The binder covered a largely helical surface of a two-component system response regulator from Flavobacteriaceae, where exposed hydrophobic side chains lay among charged residues and a few loops. The binder itself was a 65-residue minibinder of three helices. All structures and binding effects described here were computed, and none was measured.

Target sequence: MTKSIIIVDDHVLFSQSLKGLVDSFDGYRVKAVYGNGKELQGNLKKMDLRPDLILLDVRMPLMDGLQTMQWLKQEFPKQKAVALTMENDEETLLKMISFGCRGYLLKDIDPDRFKAALDSVIETGYCFEKELIQELGKKTSAKEQFSEREIEFLQYVCTEMTYKEIAAKMSLSPKTIDGYRENLFTKLQIRSRVGLAVYAIKNNYCTI

Starting binder sequence: MSRAERLGERAIRLMEEQGVSPRDIRNFRILLKIVGEIDDIEDQLRDIRAAFIFFMMQNEERKNQ

Predicted complex (target, then binder):
Amino acid sequence: MTKSIIIVDDHVLFSQSLKGLVDSFDGYRVKAVYGNGKELQGNLKKMDLRPDLILLDVRMPLMDGLQTMQWLKQEFPKQKAVALTMENDEETLLKMISFGCRGYLLKDIDPDRFKAALDSVIETGYCFEKELIQELGKKTSAKEQFSEREIEFLQYVCTEMTYKEIAAKMSLSPKTIDGYRENLFTKLQIRSRVGLAVYAIKNNYCTI
Amino acid sequence: MSRAERLGERAIRLMEEQGVSPRDIRNFRILLKIVGEIDDIEDQLRDIRAAFIFFMMQNEERKNQ
């Protein structure tokens, strides 16, 4: 089924080039192109069938991308939107995410990676960094088999305890805890303690 | 404050403004402490951003159910 896209960007040459690119992808079609958030606002309210995704520029006259995301959050909170931007500004990124943005892409992204990002948003709901996005998806049910000691380790990993403190709590050597960590990294395809902690929280292993 | 510490505190303020639960904010603060043990500042920033995305998306899913 063809997925409908709306582009909101005030740079006409870029938005028309982007339209051409998106229309060239199998399974996608640009439904409309608007020059600012105010045009989007006026037209989205009237639509019978809203788009599957809005590609939203951050910097625009009249109603910019941040203002547009704020409005979308209040009026159409289920509407998926991905930011396209020339900016690499961390504060703007956090604000866009906090208003429900499903991805944040630089405008110089190459076409293959751009298509992969669109596919990811449609399939998983997001096109952010992959390691934790795989944890964020509503992956139901695939339960890993963990030993009692692995479960106990996971319960501590999302606490303030260092690995040394976890080892002491479990009456294990630091080398043994290193083994649990590396085994879980491999088994879960996770590369950091932050990733293990997020996994434990998401899957209700955290005893906090 | 380091760049990572400033980003973490800004993230907490945004989480509070968006009504993220006190439990989730507490968990995020624990993750910030864990991140602080990483040597590389760019890795710290990446992990803070990823953790923030995780909790914000979880909060949005909760609100939409």
């Amino acid at each position: 089924m063809t997925k409908s896209i709306i582009i909101v960007d005030d740079h006409v040459l870029f938005s028309q080039s982007l339209k051409g690119l998106v229309d060239s992808f199998d399974g996608y079609r640009v439904k409309a192109v608007y020059g600012n958030g105010k045009e989007l606002q006026g037209n989205l309210k009237k639509m019978d069938l809203r788009p599957d995704l809005i590609l939203l520029d951050v910097r625009m006259p009249l109603m910019d991308g941040l203002q547009t995301m704020q409005w979308l959050k209040q009026e159409f909170p289920k509407q998926k939107a991905v930011a396209l931007t020339m900016e690499n500004d961390e504060e703007t990124l956090l604000k866009m995410i906090s208003f429900g943005c499903r991805g944040y892409l630089l405008k110089d992204i190459d076409p293959d990676r751009f298509k992969a990002a669109l596919d990811s948003v449609i399939e998983t709901g997001y096109c952010f960094e992959k390691e934790l996005i795989q944890e964020l998806g509503k992956k139901t049910s695939a339960k890993e088999q963990f030993s009692e000691r692995e479960i106990e380790f996971l319960q501590y990993v999302c606490t303030e305890m260092t690995y040394k403190e976890i080892a002491a709590k479990m009456s294990l050597s630091p080398k043994t805890i290193d083994g649990y960590r590396e085994n879980l990294f491999t088994k879960l395809q996770i590369r950091s303690r932050v990733g293990l902690a997020v996994y434990a929280i998401k899957n209700n292993y955290c005893t906090i | 404050m380091s760049r990572a510490e400033r980003l973490g505190e800004r993230a907490i303020r945004l989480m509070e403004e968006q009504g993220v639960s006190p439990r989730d904010i507490r968990n995020f603060r624990i993750l910030l402490k864990i991140v602080g043990e990483i040597d590389d500042i760019e890795d710290q920033l990446r992990d803070i951003r990823a953790a923030f995305i995780f909790f914000m998306m979880q909060n949005e899913e909760r609100k939409n159910q």

In the starting model, binder helix 1 ran along the target from Glu90 to Phe99, while helix 2 met target Thr159, Glu160, Arg193 and Ile201. Helix 3 spanned the site, reaching target Leu94, Ile97, Tyr126, Leu136 and Val198, among others. Each mutant was made from the parent sequence, meaning the best design at that point, and ranked against it.

## F52L

Binder Phe52, in helix 3, rested against target Leu94 and Ile97. Replacing it with leucine gave a mutant that ranked lower than the parent sequence. No reliable bound arrangement was predicted, so new contacts could not be assigned. Since leucine is also hydrophobic, the size or flat shape of the ring probably mattered.

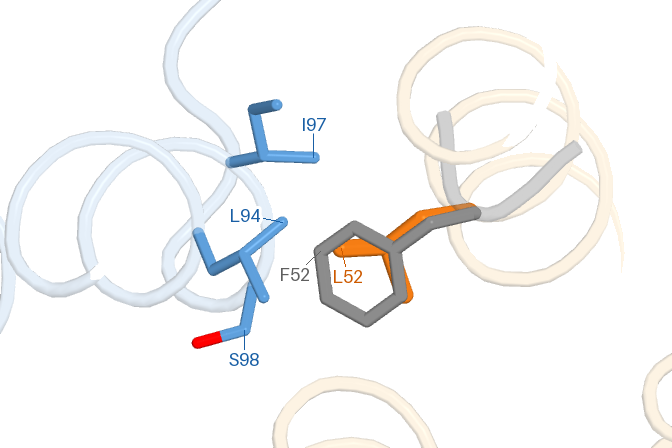
F52L beside target Leu94, Ile97 and Ser98, with the old side chain in gray, the new one in orange and target residues in blue. In every panel, a dashed line is a polar contact in that particular model; the description keeps to bonds found in a majority of the models.

## M57I and Q58R

Further along helix 3, Met57 lay against target Tyr126, whereas Gln58 had no consistent partner. The double mutant ranked higher and became the parent sequence. Ile57 kept the tyrosine contact, Arg58 grazed target Lys202, and binder Gln18 lost its hydrogen bond to target Lys73. A less flexible hydrophobic side chain may have suited the tyrosine, although neither edit was tested alone.

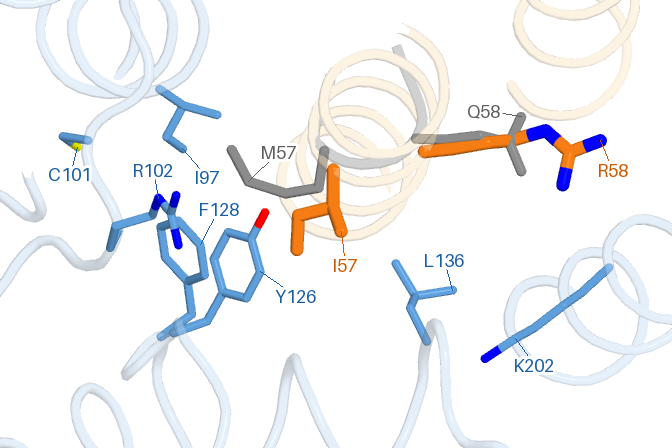
M57I and Q58R with target Tyr126, Phe128, Leu136 and Lys202.

## N27S and F54V

Asn27 in helix 2 contacted target Ile201, and Phe54 in helix 3 lay among target Leu136, Val198 and Lys202. Shortening both was expected to hurt. Each new side chain made only glancing contacts, although binder Leu31 settled against target Ala197 and Val198. Lost packing at either edited site could explain the result.

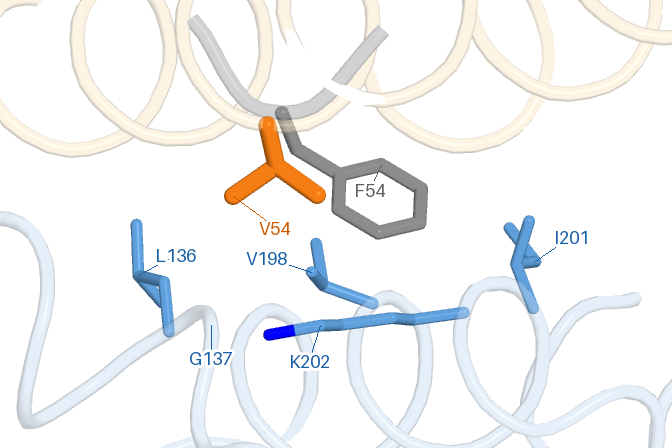
F54V near target Leu136, Val198 and Lys202.

## N27E and L45A

These edits placed a charge at binder Asn27, beside target Ile201, and trimmed Leu45 of helix 3, which only brushed target Glu90. The mutant ranked lower. Both contacts persisted, while binder Arg49 gained a salt bridge to target Glu90 and binder Ile53 reached target Ile133. The contacts therefore did not explain the decline.

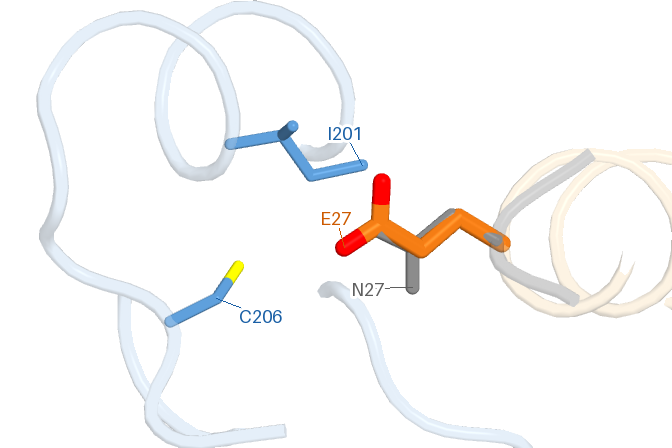
N27E with target Ile201 and Cys206.

## L7A

Leu7 in helix 1 leaned on target Glu90 and Leu94. With alanine in its place, the ranking was essentially unchanged. Ala7 retained only a light contact with Leu94. Binder Arg49 replaced Arg3 as the salt-bridge partner of target Glu90, and binder Leu14 gained contact with target Ser98, which may have offset the loss. The parent sequence kept leucine.

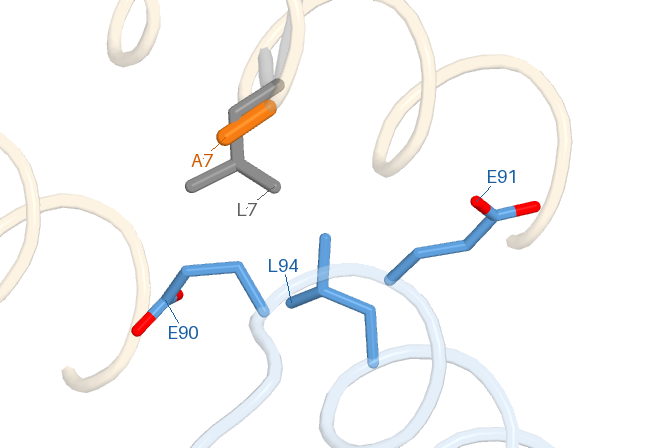
L7A beside target Glu90, Glu91 and Leu94.

## A51R

Ala51 in helix 3 had no persistent contact with the target. The arginine mutant ranked far lower, and its position on the target was uncertain. A long, charged side chain may have disrupted packing among the binder's own helices, which is one way a residue can matter without touching the target.

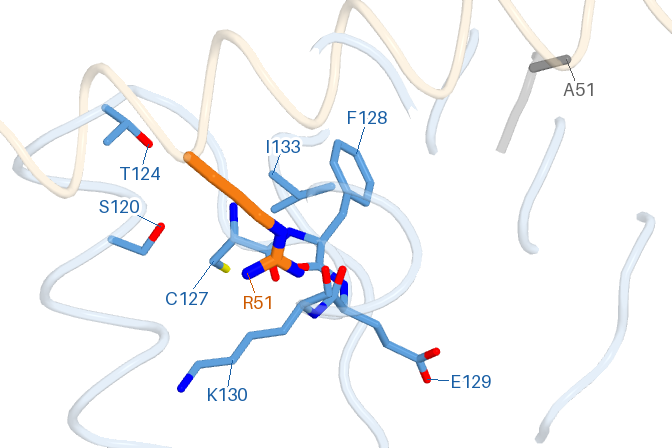
A51R laid onto the pose of the parent sequence, with target Phe128, Glu129 and Ile133.

## L7Y and I57R

Tyrosine replaced binder Leu7, next to target Glu90 and Leu94, and arginine replaced binder Ile57, next to target Tyr126. Together they were expected to hurt severely. The prediction gave no dependable complex. Added bulk in helix 1 and a charge at a hydrophobic contact in helix 3 were both plausible causes.

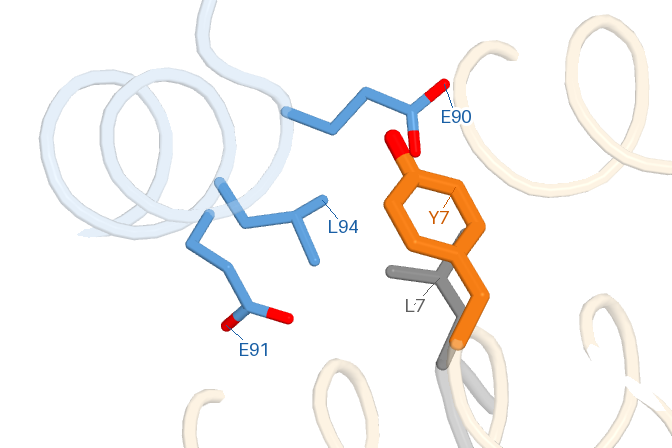
L7Y with target Glu90, Glu91 and Leu94.

## E37S and M56N

Glu37 in helix 2 skimmed target Thr162, while Met56 in helix 3 covered target Ile97 and Ser98. This mutant ranked far below the parent sequence and could not be placed with confidence. A short polar amide would be a poor substitute for methionine against isoleucine, though a contribution from E37S could not be excluded.

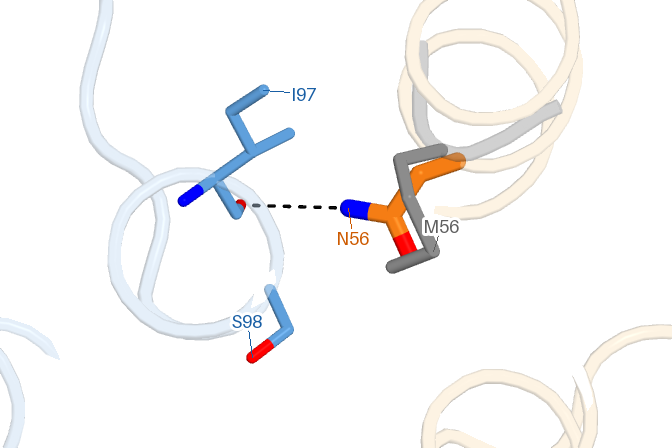
M56N beside target Ile97 and Ser98.

## L31Y and I57Y

Leu31 in helix 2 lightly touched target Val194, Ala197, Val198 and Ile201, and binder Ile57 met target Tyr126. With tyrosine at both positions, the design ranked far lower. No trustworthy interface emerged, perhaps because one or both rings were too large for the available space.

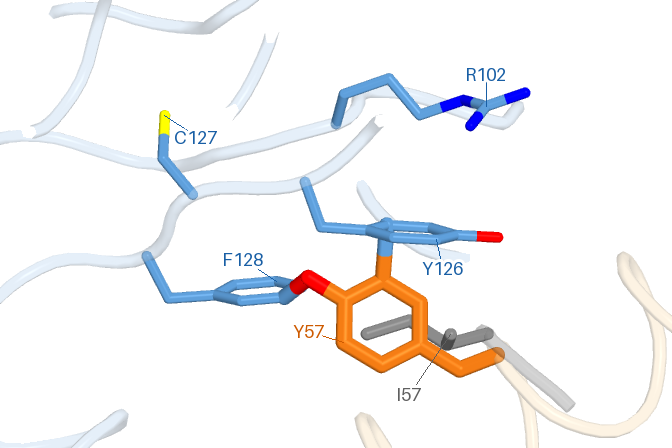
I57Y near target Arg102, Tyr126 and Phe128.

## I30E and A50L

Ile30 in helix 2 sat on target loop residue Thr159, and Ala50 in helix 3 sat on target Leu132. Editing both left the ranking about level, and neither edit was retained. Leu50 extended its reach to target Glu135, Leu136 and Val194, whereas Glu30 scarcely met the loop. Binder Arg46 gained a salt bridge to target Glu135 and binder Asp47 a hydrogen bond to target Ser192, but binder Glu60 lost its bridge to target Lys73. Gains and losses may have cancelled.

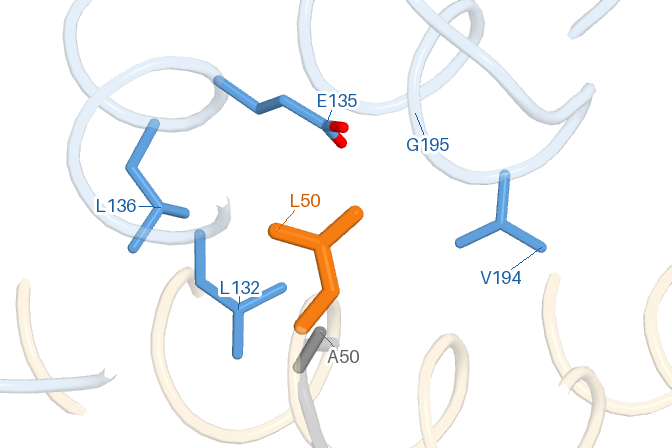
A50L among target Leu132, Glu135, Leu136 and Val194.

## I30L and I57K

Binder Ile30, against target Thr159, became leucine, and binder Ile57, against target Tyr126, became lysine. The pair ranked far lower, with no well-defined binding mode. Lysine was the more drastic chemical change and echoed the earlier arginine at this position, making it the likelier cause, although it was not isolated.

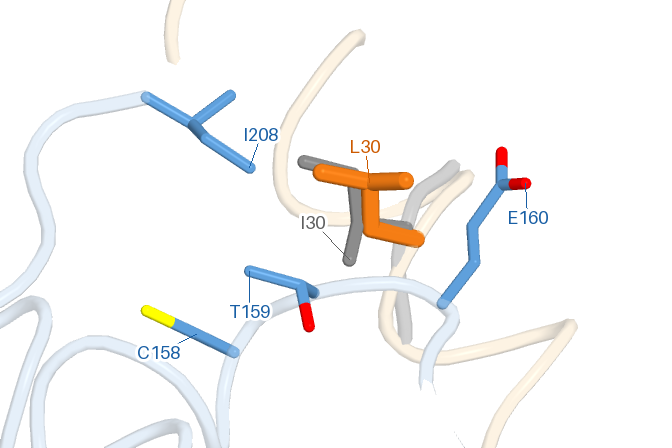
I30L beside target Cys158, Thr159 and Glu160.

## L45P and E60D

In helix 3, Leu45 made marginal contact with target Glu90, and Glu60 formed a salt bridge with target Lys73. These edits were expected to hurt. Pro45 pressed against Glu90, and Asp60 exchanged the bridge for a hydrogen bond to target Tyr126. Binder Gln18 regained its bond to Lys73, and binder Arg49 took over from Arg3 at Glu90. Proline lacks a backbone amide hydrogen and may have destabilized the helix, but its effect was inseparable from that of E60D.

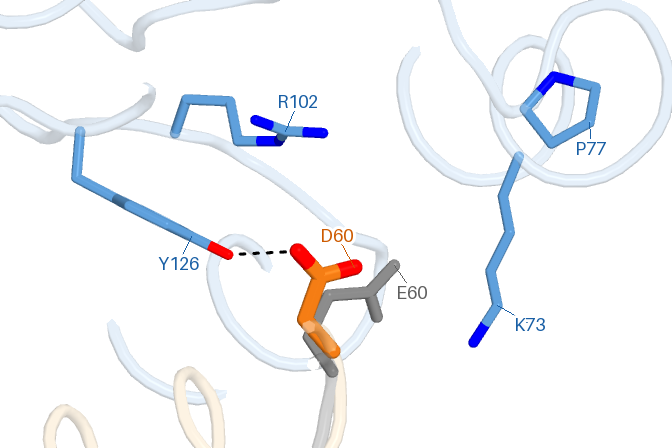
E60D with target Lys73, Arg102 and Tyr126.

## F54S and F55M

Binder Phe54 engaged target Leu136, Val198 and Lys202, while its neighbour Phe55 just reached target Ile201. The mutant lacking both rings ranked lower. Ser54 kept only Leu136, although Met55 fitted more closely against Ile201 and binder Leu31 gained target Ala197. As in the valine mutant, a small residue at position 54 probably left the hydrophobic patch poorly covered.

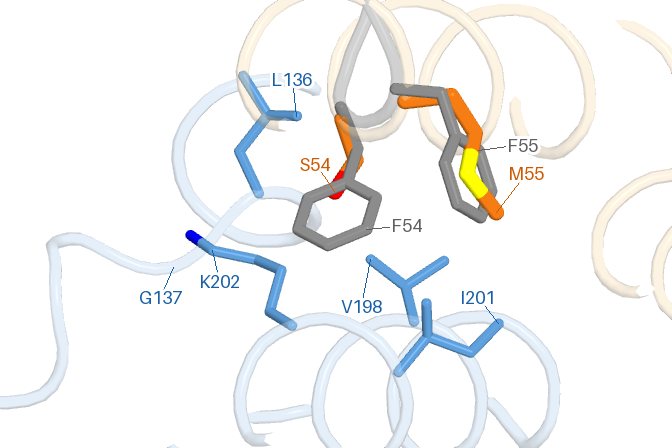
F54S and F55M near target Leu136, Val198, Ile201 and Lys202.

## F52R

Arginine was substituted for binder Phe52, the ring lying on target Leu94 and Ile97. This single edit was expected to hurt greatly, and the modelled complex was too uncertain to interpret. Taken with the milder decline for leucine, the result suggested that this patch preferred a large nonpolar group and tolerated a charge poorly.

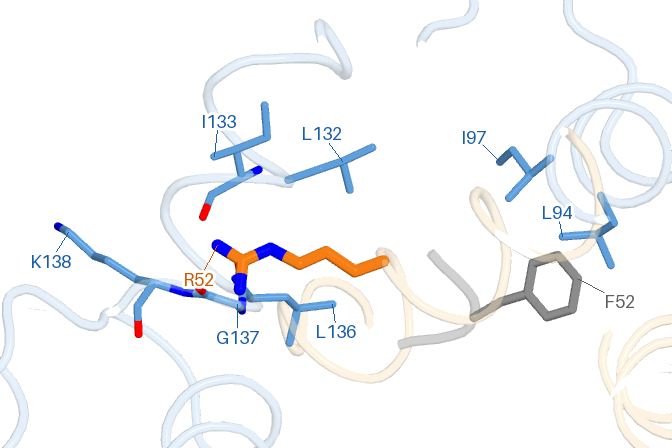
F52R laid onto the pose of the parent sequence, with target Leu94, Ile97 and Leu132.

## L14S and L31Y

Leu14 in helix 1 lay across target Leu94 and Lys95, and binder Leu31 loosely faced the target helix bearing Val198 and Ile201. The mutant ranked far lower and yielded no reliable contacts. Serine may have removed useful hydrophobic surface, but L31Y had already appeared in another sharply lower mutant and could also have been responsible.

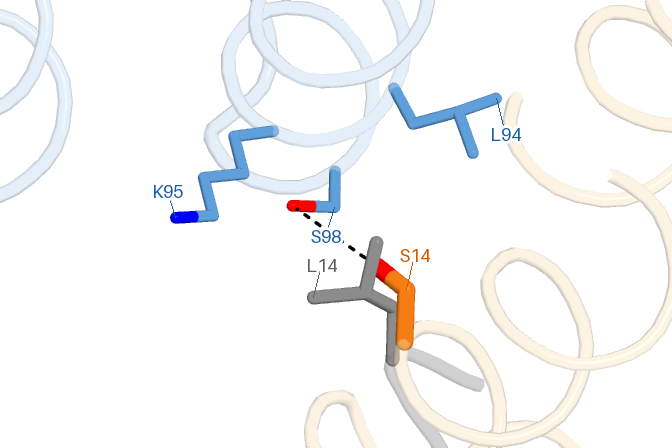
L14S beside target Leu94, Lys95 and Ser98.

## D47A and I57V

Within helix 3, Asp47 abutted target Val194 and Ile57 abutted target Tyr126. Making both smaller was expected to help, and both edits entered the parent sequence. Val57 preserved the tyrosine contact, while Ala47 lightly met target Glu135. Binder Leu31, Ile34 and Arg46 gained packing against target Val198, Val194 and Glu135, respectively. Removing a carboxylate from beside a hydrophobic residue may have allowed a closer fit, though I57V could have contributed.

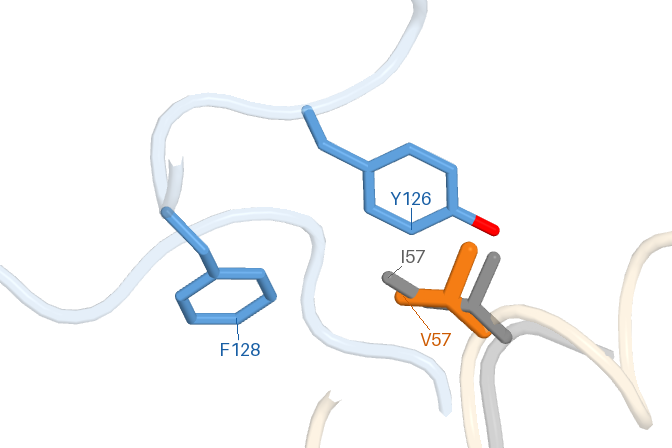
I57V with target Tyr126 and Phe128.

## R10L

Arg10 in helix 1 lay against target Glu91 and formed a salt bridge with it. The leucine mutant ranked far higher and was carried forward. Leu10 contacted both Glu91 and target Lys95, and binder Leu7 also gained Glu91, while the bridge from binder Glu60 to target Lys73 disappeared. Exposed salt bridges often contribute little because water competes for the charges. Leucine probably did more by covering the aliphatic stems of the glutamate and lysine.

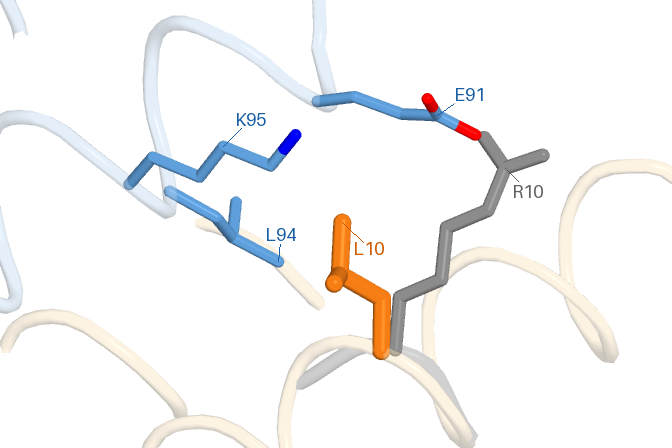
R10L beside target Glu91, Leu94 and Lys95.

## L7E and R49K

Binder Leu7 now contacted target Glu90, Glu91 and Leu94, while Arg49 in helix 3 rested on target Leu93 and paired with target Glu131. The double mutant ranked far below the parent sequence, and no convincing bound structure was obtained. Because alanine had been tolerated at position 7, repulsion between Glu7 and the target glutamates seemed likelier than simple loss of leucine. Lysine may also have failed to reproduce the contacts of Arg49.

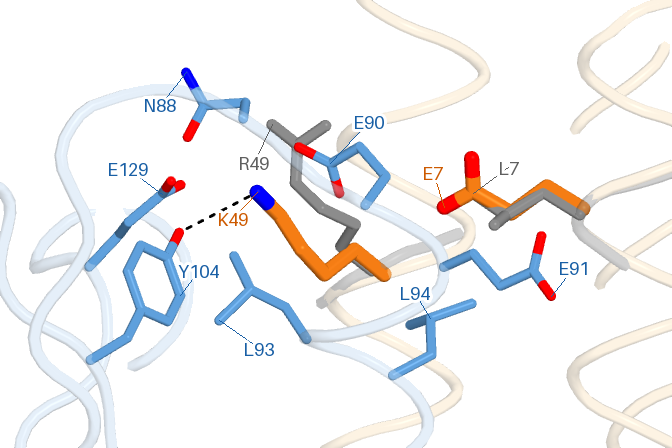
R49K and L7E near target Glu90, Glu91, Leu93 and Leu94.

## The resulting design and the target's preferences

The best design overall carried R10L, D47A, M57V and Q58R. It ranked far higher than the starting sequence, and its interface was predicted with confidence.

Final binder sequence: MSRAERLGELAIRLMEEQGVSPRDIRNFRILLKIVGEIDDIEDQLRAIRAAFIFFMVRNEERKNQ

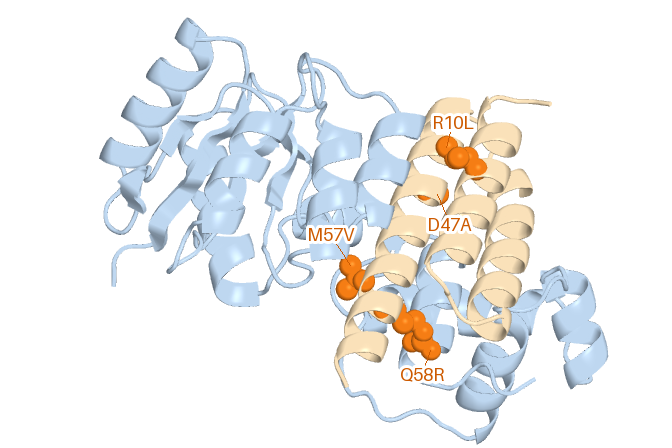
The whole final complex, with the target in pale blue, the binder in pale orange and side chains that differ from the start as orange spheres.

The predictions favored an interface carried by the hydrophobic residues of binder helix 3. Phe52, Ile53 and Met56 gathered around target Ile97, and Phe54 covered target Val198 and Ile201. The case for a large nonpolar side chain was clearest at position 52 and rested on paired edits at positions 54 and 56. Valine or isoleucine at position 57 suited target Tyr126. On the flanks, the favored binder had leucine at positions 10 and 14, against the target helix bearing Glu91 and Lys95, and aliphatic residues at positions 31 and 34, against target Val198 and Val194, with alanine at position 47.

The predictions disfavored arginine at binder positions 51 and 52. With the caution owed to paired edits, they also argued against small residues at position 54, short polar ones at 14 and 56, tyrosine at 31, and long charged or aromatic ones at 57. The same caution applied to avoiding proline at position 45 and tyrosine or glutamate at position 7, opposite the target's acidic Glu90 and Glu91.